Interviewer: The target is a DUF4251 domain-containing protein from Flavobacteriaceae.

Its sequence is: MKTKLITTMVCLLITSILCGQTKAEERIIKEQSSEKQYLKIKEMVNSGAFRVDVKFVQPMGGSSINRYGDGYYLKISSKTVECNLPYFGEVHTSGYGNGRGIVLDATYENYEVNCKDKKQKIVIKFKANNELENYDIILTVFKNGNSSFSVQSINRNTISYSGKISSIS

The starting minibinder, of 82 residues, is: GLDEVIEEMLDLADPDDEVEPAVTYEREKGENEEYEYILQKLGKDDNYYYYRLNEIEIVYDPDDPDNPDFYFYYYYLTVPKQ

In silico complex, binder last:
Amino acid sequence: MKTKLITTMVCLLITSILCGQTKAEERIIKEQSSEKQYLKIKEMVNSGAFRVDVKFVQPMGGSSINRYGDGYYLKISSKTVECNLPYFGEVHTSGYGNGRGIVLDATYENYEVNCKDKKQKIVIKFKANNELENYDIILTVFKNGNSSFSVQSINRNTISYSGKISSIS
Amino acid sequence: GLDEVIEEMLDLADPDDEVEPAVTYEREKGENEEYEYILQKLGKDDNYYYYRLNEIEIVYDPDDPDNPDFYFYYYYLTVPKQ
């Protein structure tokens, strides 16, 4: 009886001390993991070869629309941009409504990368065109690979997309 | 908690940038479910920024992982300017 109580009390005390040390170690590991995640994202963006797979779409002023797994994407490789994107919003040329997607397979121009290290995010800006329109694209990549980009054209209401970045290998 | 997610997402936003894409954030909740958050800018006035926070619960079926279920929850935020 007394030996079991003493053993239980010692185990509880050791557990309490280990829990305190474990919480401090968990905090240090989280900080190191956060820096490693951000460095990995910086390396991926700096490679110039990556894709964003679209999960959700945010039309101008609208709620998110689920497009998870539908194969929509934005891809950057070697000086080119490729994308296949659904569109929801007002189209100003010819008075069209929803249903006209955004398709690019072109050399991008004015490619700028701004690493916002304090916020652990990267902002990428570029221009691209197809036979129909000129687009300005702004892409933000967060340390966990979550990404969001907007597509701007004088012929359409601006639209945003969110998803996940991955390397092209 | 949700309050911690909101704080982190607001720290990531550039609220005066009209062209900034929506802020996104991901949090795992269990083996077969996760949450994604999208902070959409709705507008601003002299005193406040206005957002819609989309909370998207994604539930995976282990037997059919390519076809998860999605549940959307919306929260409207009024954030004072500094």

Where do they meet?

Designer: Mostly on the target's strands and adjoining loops, which offer hydrophobic F56, I138 and F142 among serines and lysines. All structures and binding changes here are computed predictions, not observations.

Interviewer: Binder N54, in strand 3, hydrogen-bonds to target S64. How does the replacement N54S affect the bound state?

Designer: It is predicted to be greatly destabilised, with no reliable binding arrangement. Serine may be too short to reach S64.

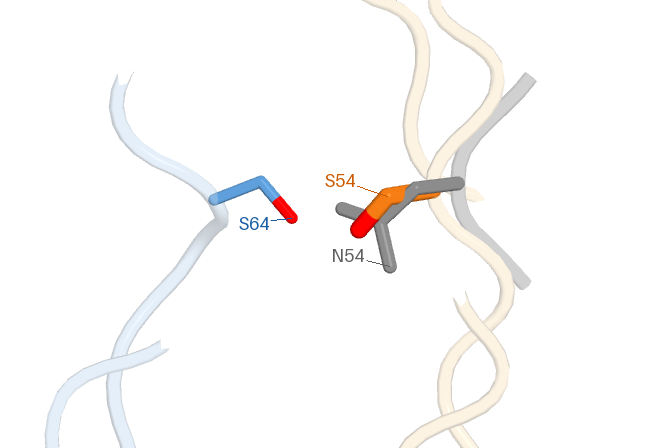
N54S on the earlier pose near S64, with the old side chain gray, the new one orange and target residues blue. Throughout, dashed lines are the polar contacts of just the one model drawn; only those that persist from model to model count as bonds in the text.

Interviewer: Binder I38, in strand 2, rests against target F56 and Q58. A colleague wonders how I38N compares with the running best. Your opinion?

Designer: It is predicted to bind more poorly. Asparagine only grazes target Q58 and S162, and binder E20, P21 and Q40 lose their respective contacts with K121, I138 and Q58. A polar amide probably covers F56 poorly.

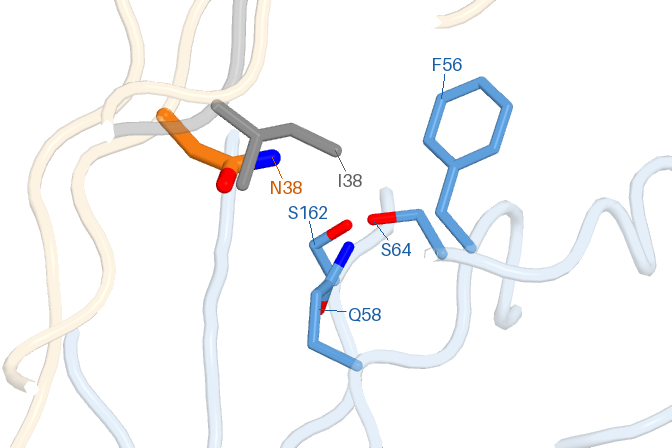
I38N with target F56, Q58, S64 and S162.

Interviewer: Binder R52, in strand 3, hydrogen-bonds to the backbone of target G62. Does R52Q weaken or strengthen the association?

Designer: It weakens it sharply in the prediction, leaving no dependable pose. Glutamine may lack the reach for that bond.

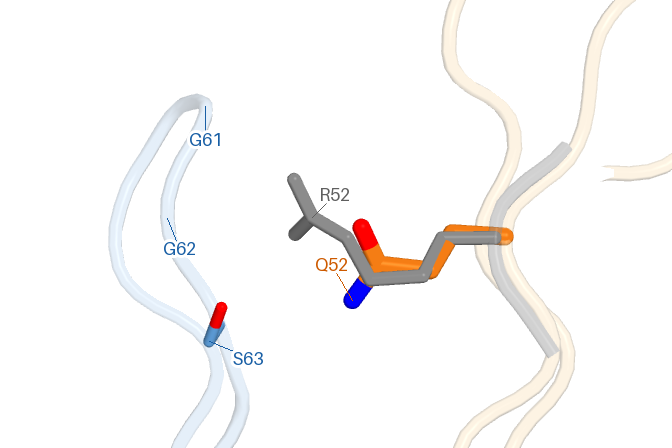
R52Q on the earlier pose, with target G61, G62 and S63.

Interviewer: Binder I56, also in strand 3, lies against target F56. Is I56L worth synthesizing for tighter binding?

Designer: No, it is expected to bind far worse, and its placement is uncertain. Leucine is similarly hydrophobic, so isoleucine's branching may matter.

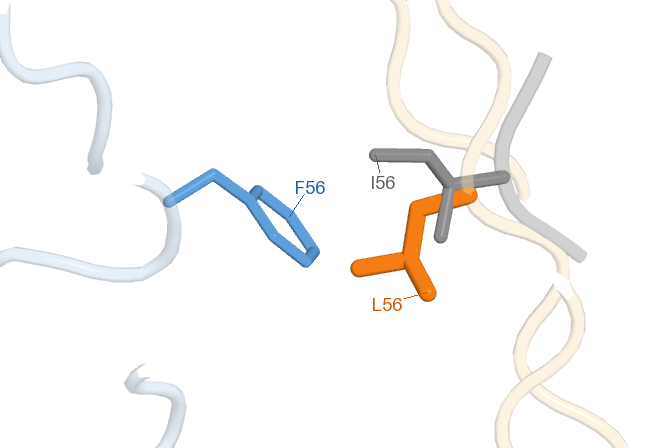
I56L on the earlier pose, with target F56.

Interviewer: N54F and I56M together change those partners of target S64 and F56. Is binding preserved, improved or reduced?

Designer: Predicted binding is greatly reduced, with no convincing complex. Phenylalanine cannot make asparagine's side-chain hydrogen bond, but methionine could also contribute.

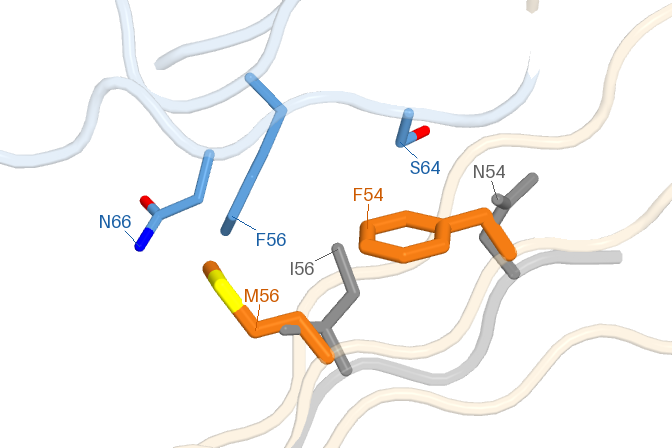
N54F and I56M on the earlier pose, with target F56, S64 and N66.

Interviewer: In the binder's loops, P21 touches target I138, S148 and F149, and P68 touches target Y68. What does P21L with P68V do to the bound state?

Designer: The modelled state is severely destabilised, and no trustworthy pose emerges. Either proline's rigidity may help shape its loop.

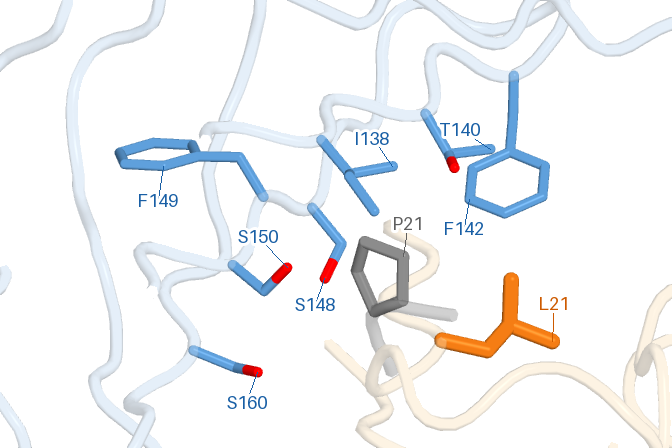
P21L on the earlier pose, with target I138, S148 and F149.

Interviewer: Binder loop residue A22 makes a backbone hydrogen bond to target S148. Would you tell my colleague that A22L binds more strongly or more poorly?

Designer: Far more poorly, by prediction, with no clear placement. Leucine may be too bulky this close to the target's strand.

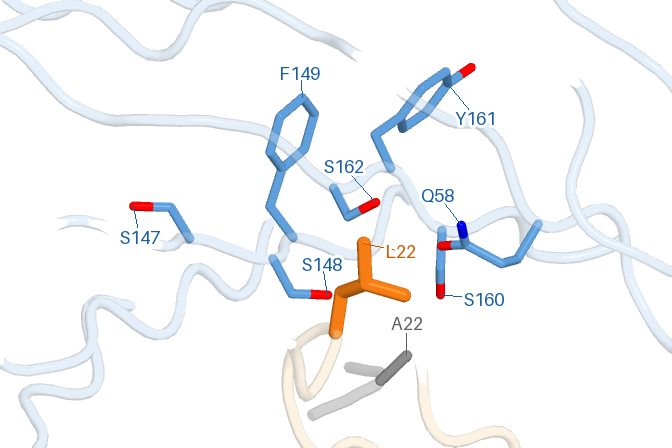
A22L on the earlier pose, with target Q58, S148 and S160.

Interviewer: Binder V19, in that loop, contacts target I138, while T24, in strand 1, grazes target F142, N146 and S147. Does V19Q with T24V weaken or strengthen association?

Designer: It strengthens the predicted association, and this variant becomes the running best. Q19 still touches I138, while V24 settles against target F142, N146 and S148. Exchanging a hydroxyl for a methyl may suit F142, though neither replacement is isolated.

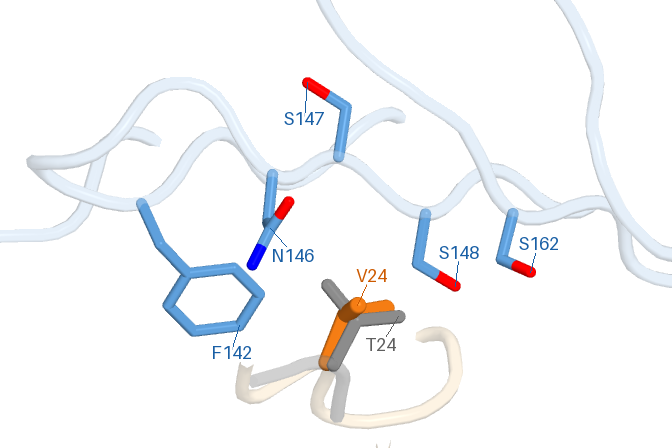
T24V with target F142, N146, S147 and S148.

Interviewer: Binder Q40, in strand 2, leans on target Q58, and R52 bonds to target G62. Is Q40E with R52Q worth making?

Designer: No, predicted binding is far worse, without a reliable pose. R52Q alone already harms the starting design, so Q40E's share is unknown.

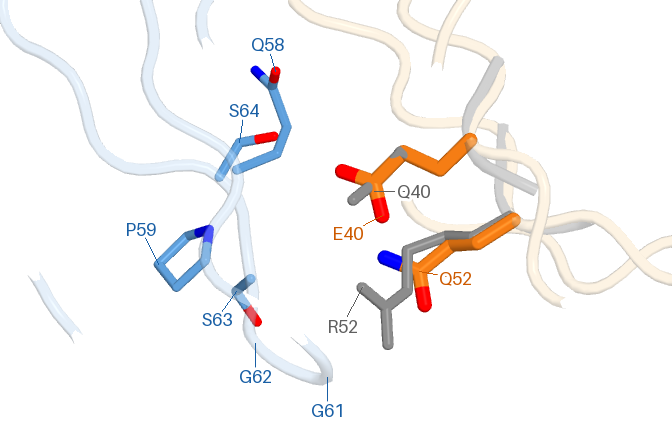
Q40E and R52Q on the earlier pose, with target Q58 and G62.

Interviewer: Binder E26, in strand 1, forms a salt bridge with target K164. Is binding preserved, improved or reduced following E26D?

Designer: Preserved, in the prediction, so the running best keeps E26. The shorter aspartate hydrogen-bonds to target N144 and N146, perhaps offsetting the lost bridge.

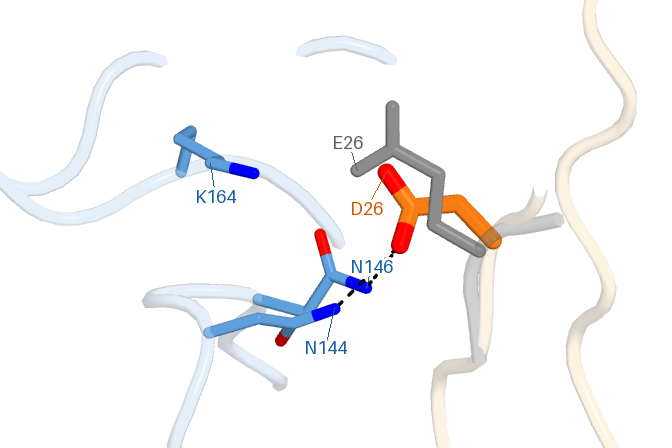
E26D with target N144, N146 and K164.

Interviewer: Binder loop residue A13 makes a backbone hydrogen bond to target K119, and Q19 touches target I138. How would you characterise the impact of A13Q with Q19W?

Designer: The computed bound state is destabilised. Q13 keeps its bond, but W19 lies against target K125 instead, and binder V24 loses target S148. Tryptophan may be too large to sit beside I138, though A13Q could contribute.

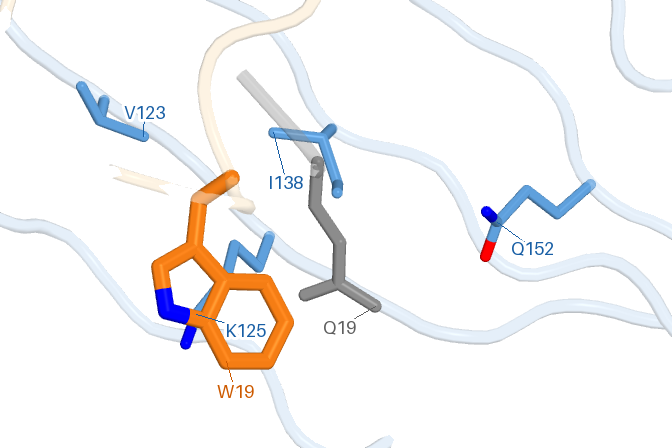
Q19W with target K125 and I138.

Interviewer: Binder P21 contacts target I138, S148 and F149, and E26 pairs with target K164. My colleague asks how P21F with E26I compares with the running best.

Designer: It is expected to bind more poorly. F21 shifts to target S150 and T158, I26 makes no lasting contact, and binder A22 and V24 both lose target S148. A displaced loop, the missing charge or both could be responsible.

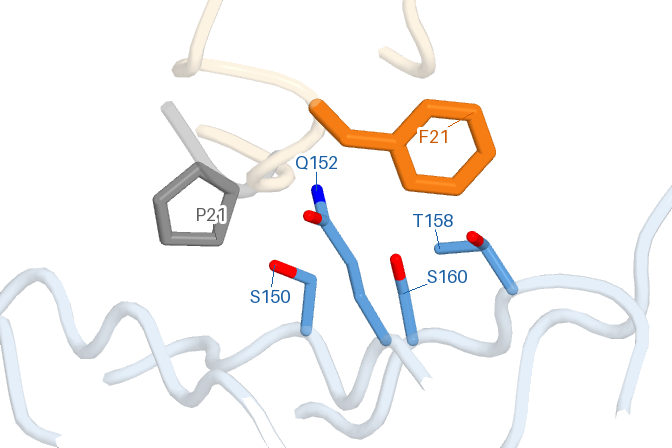
P21F with target S150 and T158, the old binder overlaid on the new pose.

Interviewer: Binder Q19 touches target I138, and its loop neighbour E20 forms a salt bridge with target K121. Does Q19S with E20M strengthen or weaken association?

Designer: It greatly weakens the modelled association. S19 retains I138, but M20 finds no steady partner. Binder A13, D14 and P21 also lose their respective contacts with target K119, K116 and I138. Removing the charge may loosen the whole loop, although serine's part is unresolved.

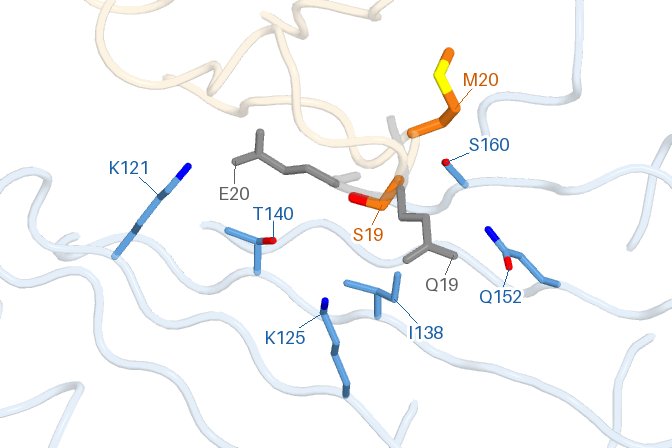
Q19S and E20M with target K121 and I138.

Interviewer: Returning to binder A22 and its backbone bond to target S148, is A22P worth synthesizing?

Designer: Likely yes: predicted binding improves, and this becomes the running best. P22 keeps the bond and rests against target S160. Binder Q40 and N54 gain hydrogen bonds to the target backbone at G62 and S64, while D14 loses target K116 and V24 loses target S148. Compact proline may stiffen the loop while fitting where leucine cannot.

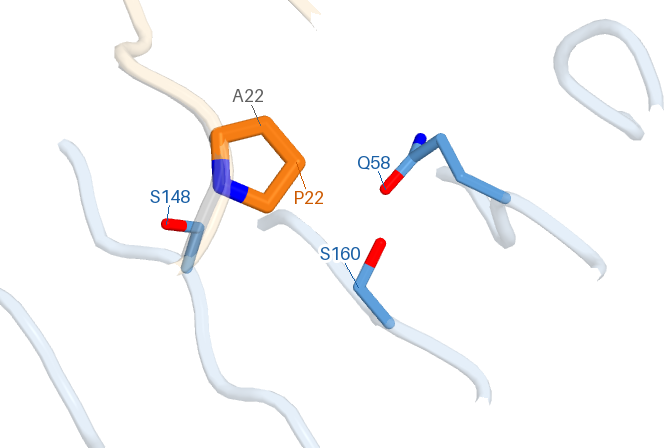
A22P with target Q58, S148 and S160.

Interviewer: Binder Q19 still lies against target I138. Does Q19R preserve, improve or reduce binding?

Designer: Predicted binding is preserved, and Q19 stays. Arginine keeps I138, adding a salt bridge to target D136 and a hydrogen bond to target Q152. These contacts don't explain why nothing is gained.

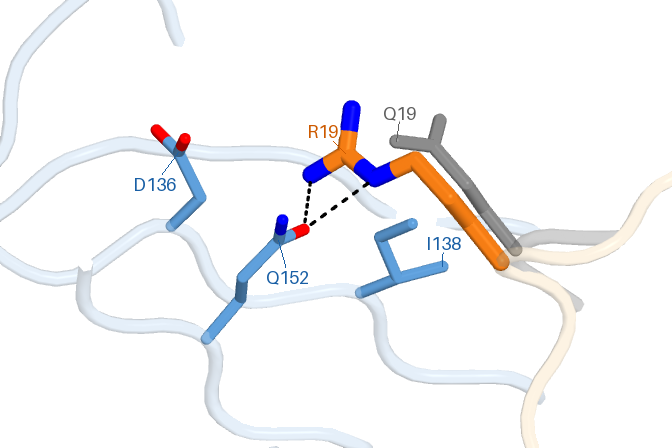
Q19R with target D136, I138 and Q152.

Interviewer: Binder E7, in helix 1, has no regular target partner, and Y25, in strand 1, only brushes target N146. How does E7F with Y25D affect the bound state?

Designer: It is strongly destabilised in the prediction, with no credible pose. Such sparse contacts don't explain that; perhaps the binder's own fold suffers.

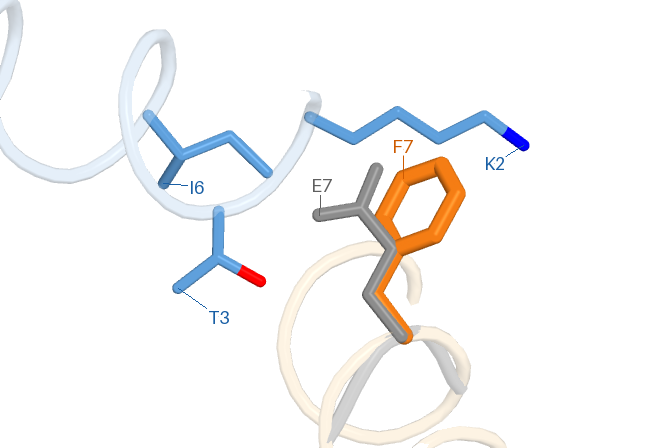
E7F on the earlier pose, with target K2, T3 and I6.

Interviewer: Binder E36, in strand 2, forms a salt bridge with target K55 and touches F56, while Q19 contacts target I138. What should I tell my colleague about Q19R with E36H?

Designer: Predicted binding is comparable, so neither is kept. R19 touches I138 and hydrogen-bonds to target Q152, and H36 rests against K55 and F56. Binder D14 regains target K116, and V24 gains target S147 and S148. These additions may balance the lost bridge to K55.

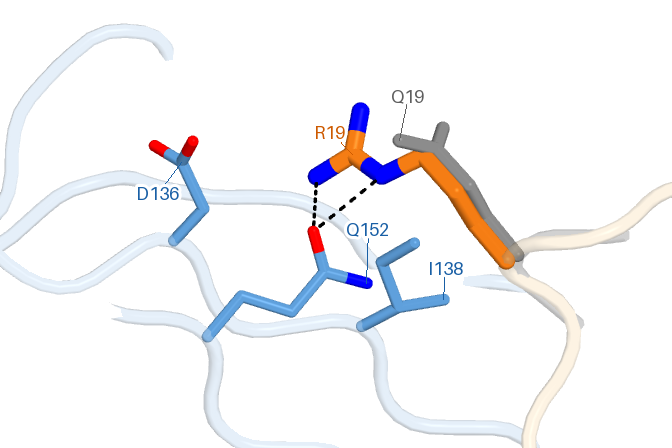
Q19R with target D136, I138 and Q152.

Interviewer: Which design is best overall?

Designer: The one carrying V19Q, A22P and T24V. It is predicted to bind far better than the start, with a confidently modelled interface.

Its sequence is: GLDEVIEEMLDLADPDDEQEPPVVYEREKGENEEYEYILQKLGKDDNYYYYRLNEIEIVYDPDDPDNPDFYFYYYYLTVPKQ

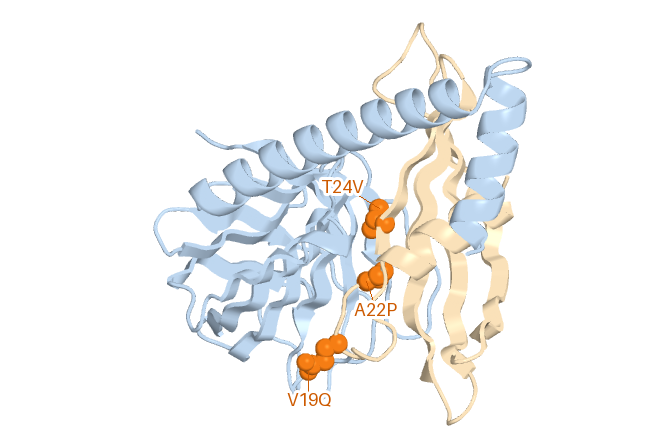
The final complex, with the target pale blue, the binder pale orange and side chains that differ from the start as orange spheres.

Interviewer: What does this target want from a binder?

Designer: The predictions favor a compact, probably rigid binder loop, P21 and P22, against target I138, S148 and S160, with valine at binder position 24, although that gain comes paired with Q19. They favor keeping acidic binder residues facing lysines: D14 and E20 near target K119 and K121, and E26 near target K164, where aspartate also serves through other contacts. Binder position 19 accepts glutamine or arginine.

Over target F56, they favor the binder's branched, hydrophobic I38 and I56, alongside F70 and F72, which no variant tests. For the target's loop at G62 and S64, they favor the hydrogen-bonding reach of binder R52 and N54.

In the binder, they argue against shortening those two, asparagine at 38, and leucine at 22 or 56. Less certainly, since the replacements come in pairs, they also disfavor large aromatics at 19 or 21 and removing the charge at 20.